# Mutating a minibinder against phosphoglycolate phosphatase

The target was phosphoglycolate phosphatase from Nitrospiria.

Target sequence: MIACVAFDFDGTLVDSNQVKVQSFYEIVEDYDPSGCTVTEVLQRCSKKDRYGITRELAREFMAKGLIPPQPDAGIVGLEWAETYTATCETAIARSPEVPGASGILSWLLNEGIPLYINSRTPTEPLNRLVALRDLTHFFSGVYGAPASKLENLRHIQELTQAKPDEMLFVGDSEDDRKAADELGCHFAGVIFGDTRRFRQIPSLHVTNLEELRAIVKNLQEKRNDLTPNHWASKLRF

Starting binder: GLTDEEREELLQKLAAEVRRQIDEADDDDDDDDDDDDDERRARIIVRFIKESGITGQLARQLFILNYSSNV

The predicted pose of the binder on its target:
Amino acid sequence: MIACVAFDFDGTLVDSNQVKVQSFYEIVEDYDPSGCTVTEVLQRCSKKDRYGITRELAREFMAKGLIPPQPDAGIVGLEWAETYTATCETAIARSPEVPGASGILSWLLNEGIPLYINSRTPTEPLNRLVALRDLTHFFSGVYGAPASKLENLRHIQELTQAKPDEMLFVGDSEDDRKAADELGCHFAGVIFGDTRRFRQIPSLHVTNLEELRAIVKNLQEKRNDLTPNHWASKLRF
Amino acid sequence: GLTDEEREELLQKLAAEVRRQIDEADDDDDDDDDDDDDERRARIIVRFIKESGITGQLARQLFILNYSSNV
């Protein structure tokens, strides 16, 4: 039985991964029109949030003389993080949905399954984005940074009183998969477009979110099929 | 310069080669340190851009298309 489903936001419900990276280039376009310095910084910042990245951008831009020296790169970094957040919100608001997003959310809601968002986006701008995209009514909770993906999943577990094997987390990144594995909940990977964000393709995965219907039904039927049956060695999708 | 159509075709060919190089490196990686898959993949993309002589908007687009992060 699936008691709740959590979704990542960017790359999972909204096709926004590229615009989030593009926004780092846009906020400093006047200083780095080639984008070379942003690329150099980003290649070493894959584990950092937006605040860590903009701090490193400020530090590197000062070191290269692309902006005037400042006593504290952190001040410039915070200003750039605020600009980044505003730039991202505009771009994400215009981004298309991942195929099947609206349909699957409606279907899950009609099935009576509580839904949650679990994102690395800071909670305040995340709430604004969910509202701007008219998605608020689908979700029983919306959880972003600074909490980790795992901390948010644990919070959802506490709120729902679900066992880990009664939870499904849907995400597009290795960070999502690792959080689900650590909690012990089900994970379904979203593989959208030509780029692969997983080291290995997850055992449950979709290229269109409508495919989640079969995954959820199969997970629910496994609980309903606890009586002896000749299908014991198979999972149904 | 390149037309939008020509740029897209070139981008797809370059992205396919970058993907191939990333997949080859993933097969060779048995290291579990903090310098993990995403940073290694990002370095592969940047090295490919430099060795190919790609610059400007094409280089930026190739990086954006293939870059994975936790932003």

All structures and binding effects here were computed, so experiments might show something different.

## Helix 3 and the flanking contacts

The first mutant was R41I+F63Y. Binder Arg41, in helix 2, grazed the target loop from Arg196 to Arg199, while Phe63, in helix 3, rested on target Thr39 and Leu42. Predicted affinity fell sharply, and the starting design remained the baseline, the best design so far and the parent of the next mutant. No reliable bound arrangement emerged. Tyrosine's hydroxyl may have been hard to bury against target Leu42, but the two mutations could not be separated.

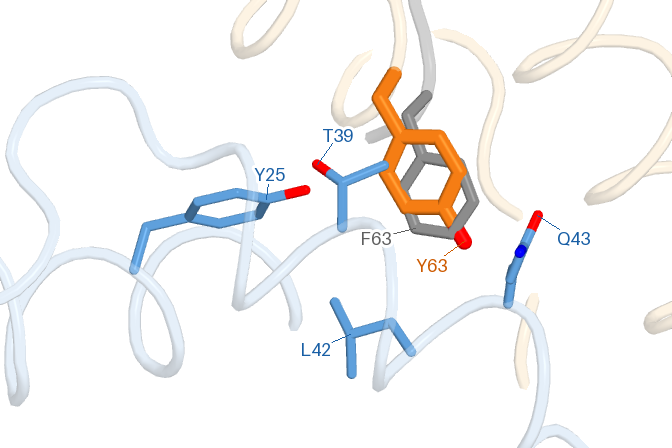
F63Y beside target Thr39 and Leu42, with the old side chain gray, the new one orange and target residues blue. These views use one predicted model apiece and draw its polar contacts as dashes; the text follows the consensus of the predictions, so the two can differ.

In D36E+V46H+S68Y, binder loop residue Asp36 had formed a salt bridge with target Lys47, Val46 in helix 2 had touched target Gln43, and Ser68 in the tail had brushed target Ser46 and Arg197. The modelled grip loosened. Binder His46 kept the old contact and Tyr68 lay against target Arg197, but Glu36 disengaged. Binder Asp35 took over the salt bridge, so lost charge pairing alone did not explain the result.

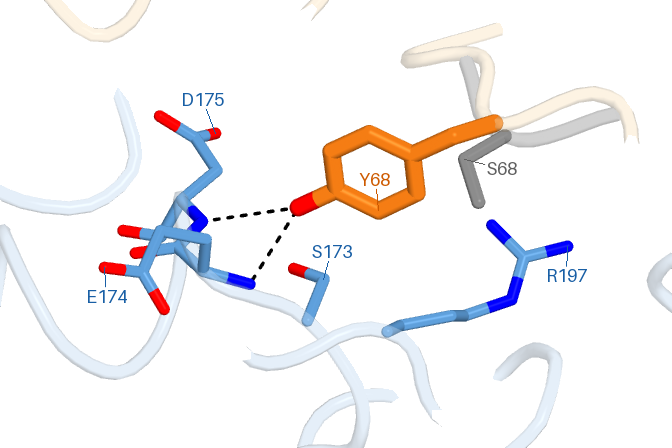
S68Y with target Glu174, Asp175 and Arg197.

Q12A+D38P+R60L changed two peripheral binder residues and Arg60 of helix 3, which lay on target Tyr25 and paired with target Glu29. Association seemed to deteriorate in the prediction. Binder Leu60 retained only the tyrosine contact, and Pro38 met target Ser46 and Lys47. Leucine can mimic arginine's hydrocarbon stem but not its charge, which may have contributed.

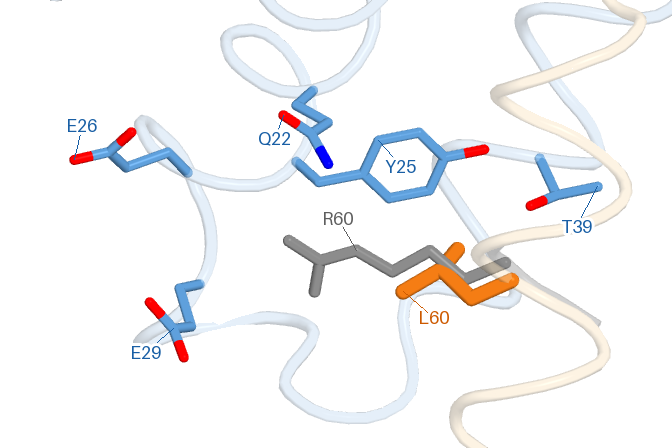
R60L with target Tyr25 and Glu29.

D37Q+R60Y+I64L replaced binder Arg60 again, along with Asp37, a salt-bridge partner of target Arg199, and Ile64, which nestled among target Gln18, Val21, Gln22 and Tyr25. Computed engagement dropped far below the baseline, and the binder could not be placed with confidence. Removing two charge pairs while reshaping a central hydrophobic side chain was plausibly too much at once.

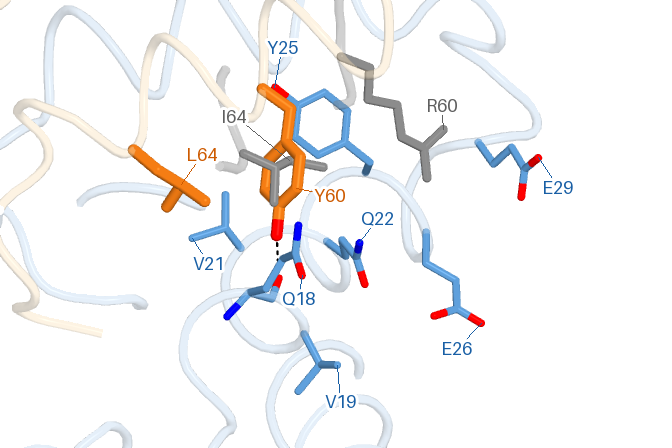
R60Y+I64L with target Gln18, Val21, Gln22, Tyr25 and Glu29.

## Helix 1 and the target's arginine-rich loop

Before R19L+R41V+Q57H, binder Arg19 in helix 1 leaned on target Arg196, while binder Arg41 and Gln57 made only glancing contacts. Predicted affinity was reduced. Binder Leu19 touched target Thr195 and Arg196, the other new side chains found no steady partner, and binder Asp29 lost a backbone hydrogen bond to target Arg199. No single cause stood out.

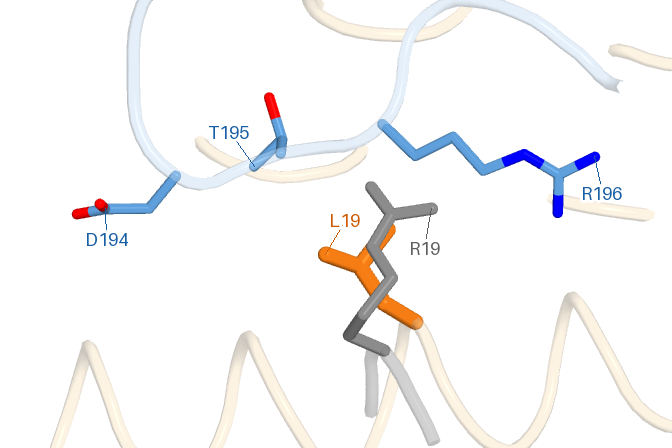
R19L with target Asp194, Thr195 and Arg196.

Next came D26L+D29A+L65K. Binder Asp26, in helix 1, and Asp29, in the following loop, both made backbone hydrogen bonds to target Arg199, and the latter added a salt bridge. Binder Leu65, in helix 3, skimmed target Gln18 and Thr195. The predicted grip tightened, and this mutant became the baseline.

Binder Leu26 settled on target Arg196, Ala29 nearly let go of target Arg199, and the backbone of Lys65 hydrogen-bonded to target Thr195. New salt bridges joined binder Arg19 to target Asp194 and binder Asp27 to target Arg196. Leucine suits the nonpolar stem of an arginine, and together the mutations may have seated helix 1 better against this loop.

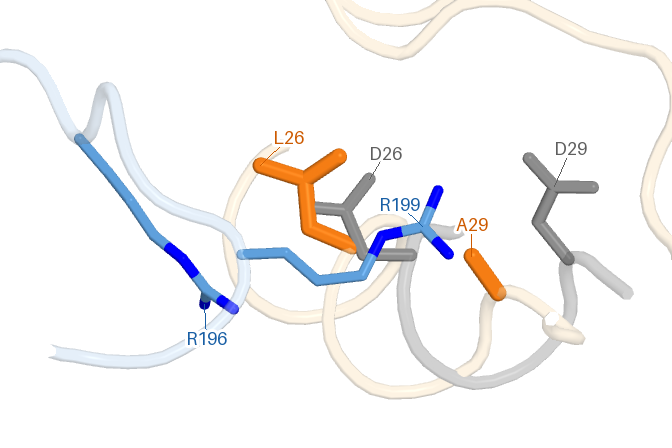
D26L+D29A with target Arg196 and Arg199.

D23W+D36W+K65S altered binder Lys65 with its new backbone bond, Asp23, paired with target Arg196, and Asp36, paired with target Lys47. Modelled association appeared to weaken. Binder Ser65 kept the backbone bond, Trp23 merely lay against target Arg196, and Trp36 had no lasting contact. The two lost salt bridges were the likeliest cost, since tryptophan cannot offset a positive charge as aspartate does.

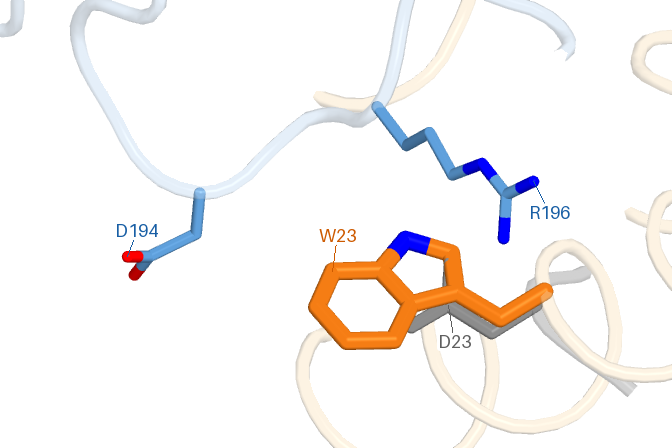
D23W with target Asp194 and Arg196.

## The binder's tail and acidic loop

R19S+I64Q+N70H spanned the interface. Binder Arg19 had paired with target Asp194, Ile64 had sat on target Gln18, Gln22 and Tyr25, and Asn70 in the tail had hydrogen-bonded to target Ser46 and Asp175. Predicted engagement was greatly reduced relative to the baseline. Binder Ser19 bonded to the backbone of target Asp194, Gln64 lost touch with target Gln18, and His70 bonded to target Ser46, Lys47 and Arg120. Hydrogen bonds must compete with water, so these probably could not repay a lost salt bridge and hydrophobic contact.

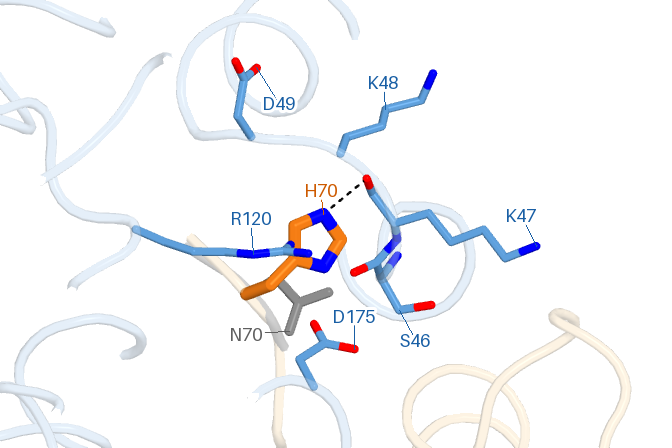
N70H with target Ser46, Lys47, Arg120 and Asp175.

In R40I+S69V, binder Arg40 of helix 2 had stood near the like charge of target Arg199, and Ser69 in the tail had touched target Ser46. Computed affinity declined. The repulsion disappeared and binder Val69 met target Lys20 and Val21, but binder Asp37 now lay near target Glu174, and binder Asn70 lost its backbone bond to target Ser46. One unfavorable charge pairing may simply have replaced another.

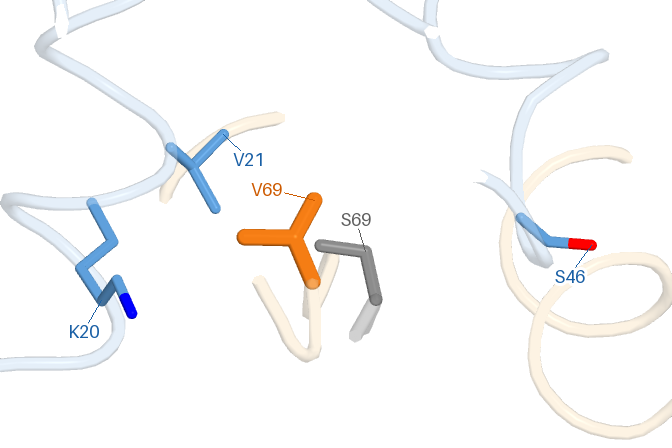
S69V with target Lys20, Val21 and Ser46.

R19W+D27I+Y67G replaced the binder's helix 1 partners for target Asp194 and Arg196, along with tail residue Tyr67, which covered target Val21 and Leu42 and hydrogen-bonded to the latter's backbone. The modelled grip loosened greatly. Binder Trp19 contacted target Asp194 and Thr195, Ile27 disengaged, and the Gly67 backbone bonded to target Arg197. Binder Leu26 also left target Arg196, suggesting that the binder shifted once several anchors were gone.

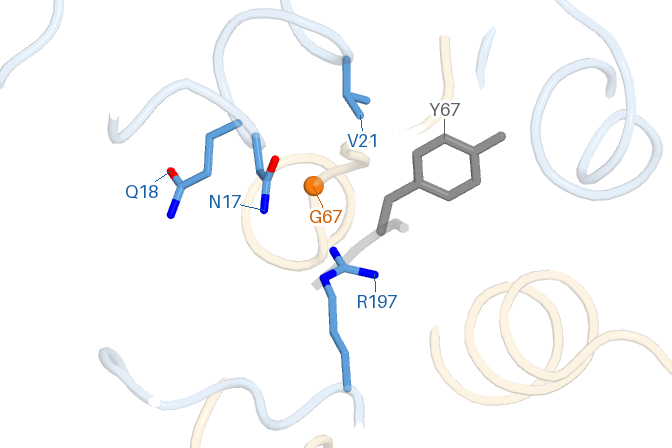
Y67G with target Gln18, Val21 and Arg197, the old binder overlaid on the new pose.

R19V+D36F put hydrophobic side chains where the binder had formed salt bridges to target Asp194 and Lys47. Predicted association seemed to suffer. Binder Val19 scarcely reached the target, and Phe36 made no stable contact. Hydrophobic groups pay off when buried, and these apparently found little to cover.

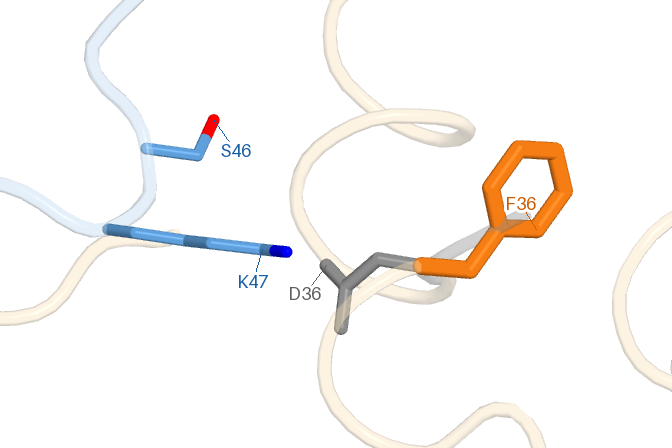
D36F with target Ser46 and Lys47.

D35E+D36S stayed within the binder's acidic loop, where Asp35 had no steady partner and Asp36 held target Lys47. Computed engagement was comparable to the baseline, and the mutations were not kept. Binder Glu35 stayed free and Ser36 only brushed the lysine, but binder Glu39 picked up the salt bridge. A neighboring acid may have compensated here, although a similar handover had not rescued D36E+V46H+S68Y.

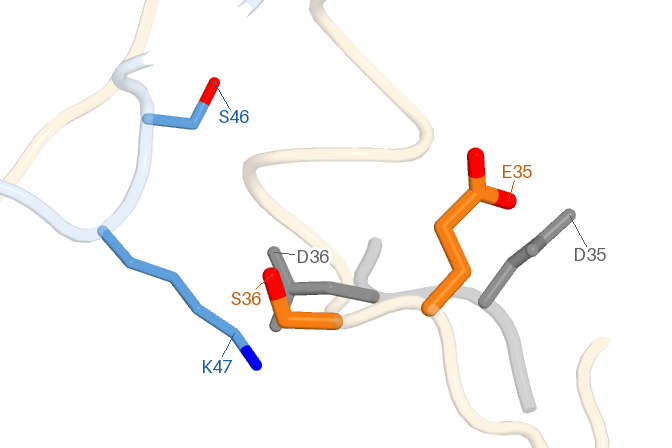
D35E+D36S with target Ser46 and Lys47.

R19K+E39W changed binder Arg19, the partner of target Asp194, and Glu39 in helix 2, which grazed target Ser46. Predicted affinity went down. Binder Lys19 touched the aspartate without forming a salt bridge, Trp39 hardly met the target, and the tail lost contacts with target Ser46. Arginine's reach and forked tip may have mattered beyond its charge, though the tryptophan could also have been responsible.

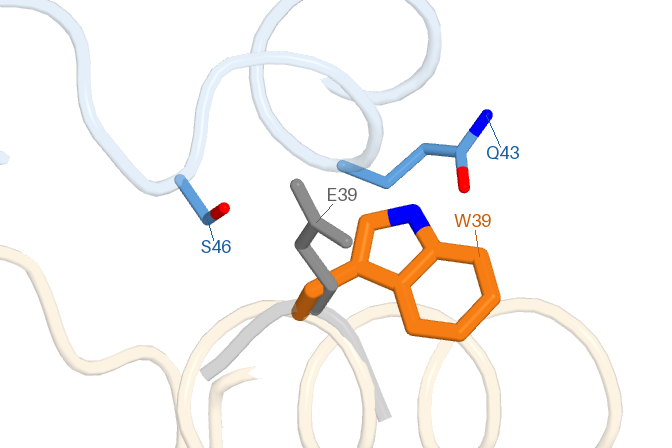
E39W with target Gln43 and Ser46.

## Helices 2 and 3 and the adjoining tail

In V46P+F63L+Y67L, the binder's original side chains had covered one patch formed by target Val21, Thr39, Leu42 and Gln43. The computed grip slackened severely, leaving no trustworthy bound structure. Proline may have disrupted helix 2, and two leucines may have underfilled the space left by the aromatic rings.

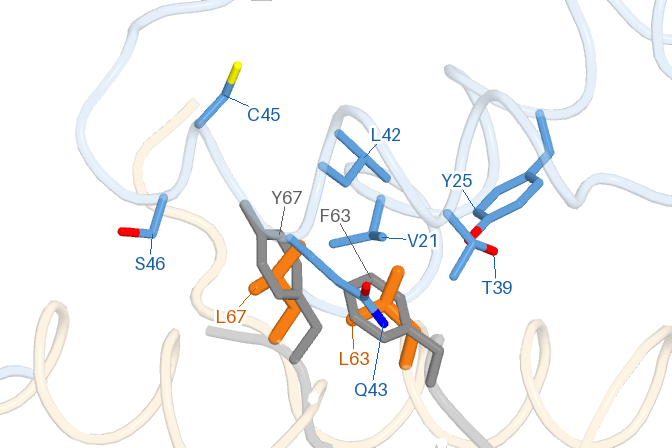
F63L+Y67L with target Val21, Thr39, Leu42 and Gln43.

R40M+R41S+Y67I changed binder Arg40, near target Arg199, Arg41, by now bonded to the backbone of target Arg196, and Tyr67, on target Val21 and Leu42. Predicted association seemed to hold, and the baseline stayed. Binder Met40 and Ser41 had no steady contacts, Ile67 kept target Val21, and Arg19 lost its salt bridge. The tyrosine was thus replaceable in this setting, perhaps because relief of charge repulsion offset the losses.

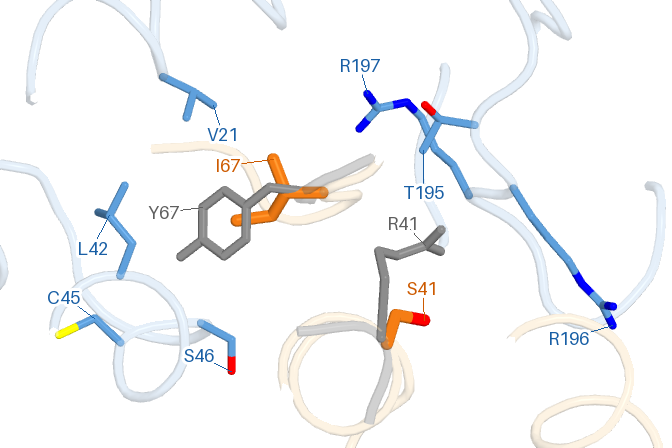
R41S+Y67I with target Val21, Leu42 and Arg196.

R43N+N66L involved binder Arg43 in helix 2, which just reached target Gln43, and Asn66 in helix 3, which just reached target Thr195. Predicted engagement improved, making this mutant the baseline.

Binder Asn43 hydrogen-bonded to target Gln43, a natural pairing because each amide can both donate and accept. The backbone bond to target Thr195 passed from binder Lys65 to Leu66, and the lysine formed a salt bridge with target Asp194. Since the leucine bonded through its backbone, any benefit from its side chain was probably indirect, perhaps through its greater preference for helices. Neither mutation was tried alone.

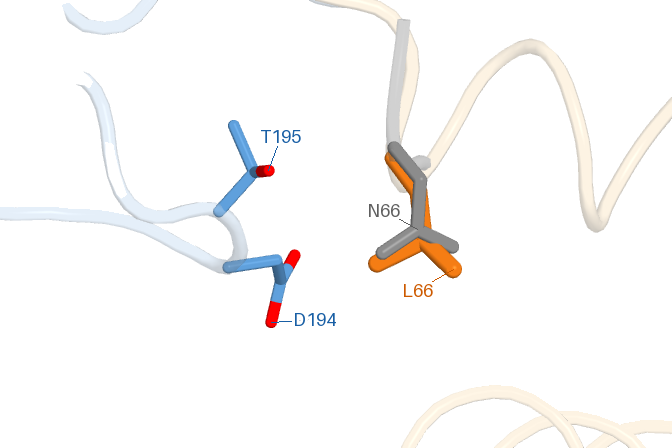
N66L with target Asp194 and Thr195.

Before L26S+F63L+S68Y, binder Leu26 lay on target Arg196, Phe63 covered target Thr39 and Leu42, and Ser68 hydrogen-bonded to target Arg197. Expected affinity fell steeply, with no dependable complex to inspect. Every mutant that altered binder Phe63 had ended this way, which implicated its ring without isolating it.

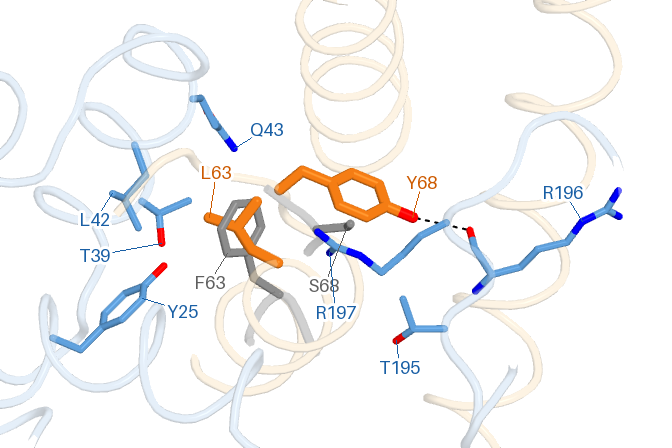
F63L+S68Y with target Thr39, Leu42 and Arg197.

S52Q+S69V changed binder Ser52, a helix 2 residue with no steady target contact, and Ser69, which rested on target Ser46. The modelled grip stayed about as it was, and the mutations were not carried forward. Binder Gln52 remained unengaged, Val69 made only glancing contacts, and Val71 gained target Asp49 and Arg50. This hinted that S69V alone had not caused the decline of R40I+S69V, although the baselines differed.

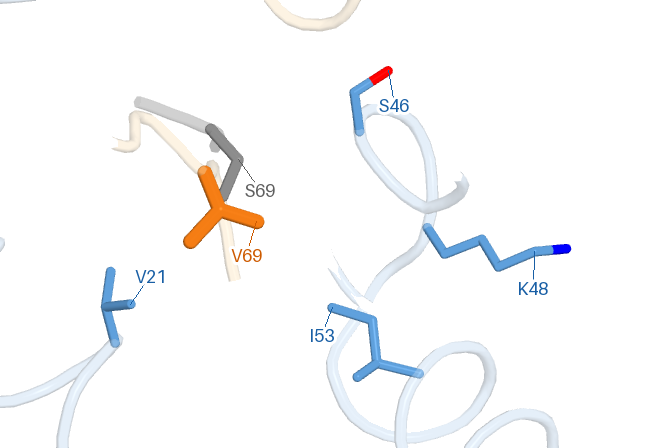
S69V with target Val21, Ser46 and Ile53.

## The whole interface

The best design carried D26L+D29A+R43N+L65K+N66L. It was predicted to bind far better than the start, and its interface was modelled with confidence.

Final binder: GLTDEEREELLQKLAAEVRRQIDEALDDADDDDDDDDDERRANIIVRFIKESGITGQLARQLFIKLYSSNV

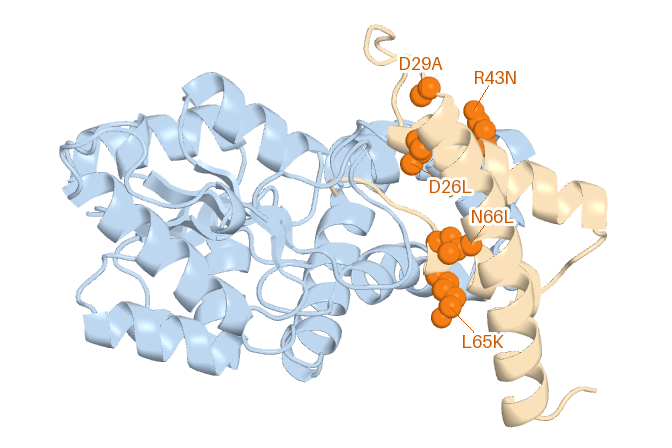
The final complex, with the target pale blue, the binder pale orange and side chains that differ from the start as orange spheres.

On the target's helical face, the predictions favored hydrophobic packing with polar edges. Binder Phe63 covered target Thr39 and Leu42, Ile64 lay against target Gln22 and Tyr25, and position 67 offered target Val21 a sizable hydrophobic group, either tyrosine or, in one combination, isoleucine. At the margins, binder Arg60 paired with target Glu29 and binder Asn43 with target Gln43.

Along the target's loops, they favored complementary charges: binder Arg19 and Lys65 for target Asp194, binder Asp23 and Asp27 for target Arg196, binder Asp37 for target Arg199, and an acid within reach of target Lys47. Binder Leu26 added nonpolar contact with target Arg196.

Because the mutations always came in groups, these preferences remained inferences. The predictions generally disfavored replacing binder Arg19, Arg60, Phe63 or Ile64, trading salt bridges for bulky hydrophobic side chains with little to bury, and putting proline at binder position 46 or glycine at position 67.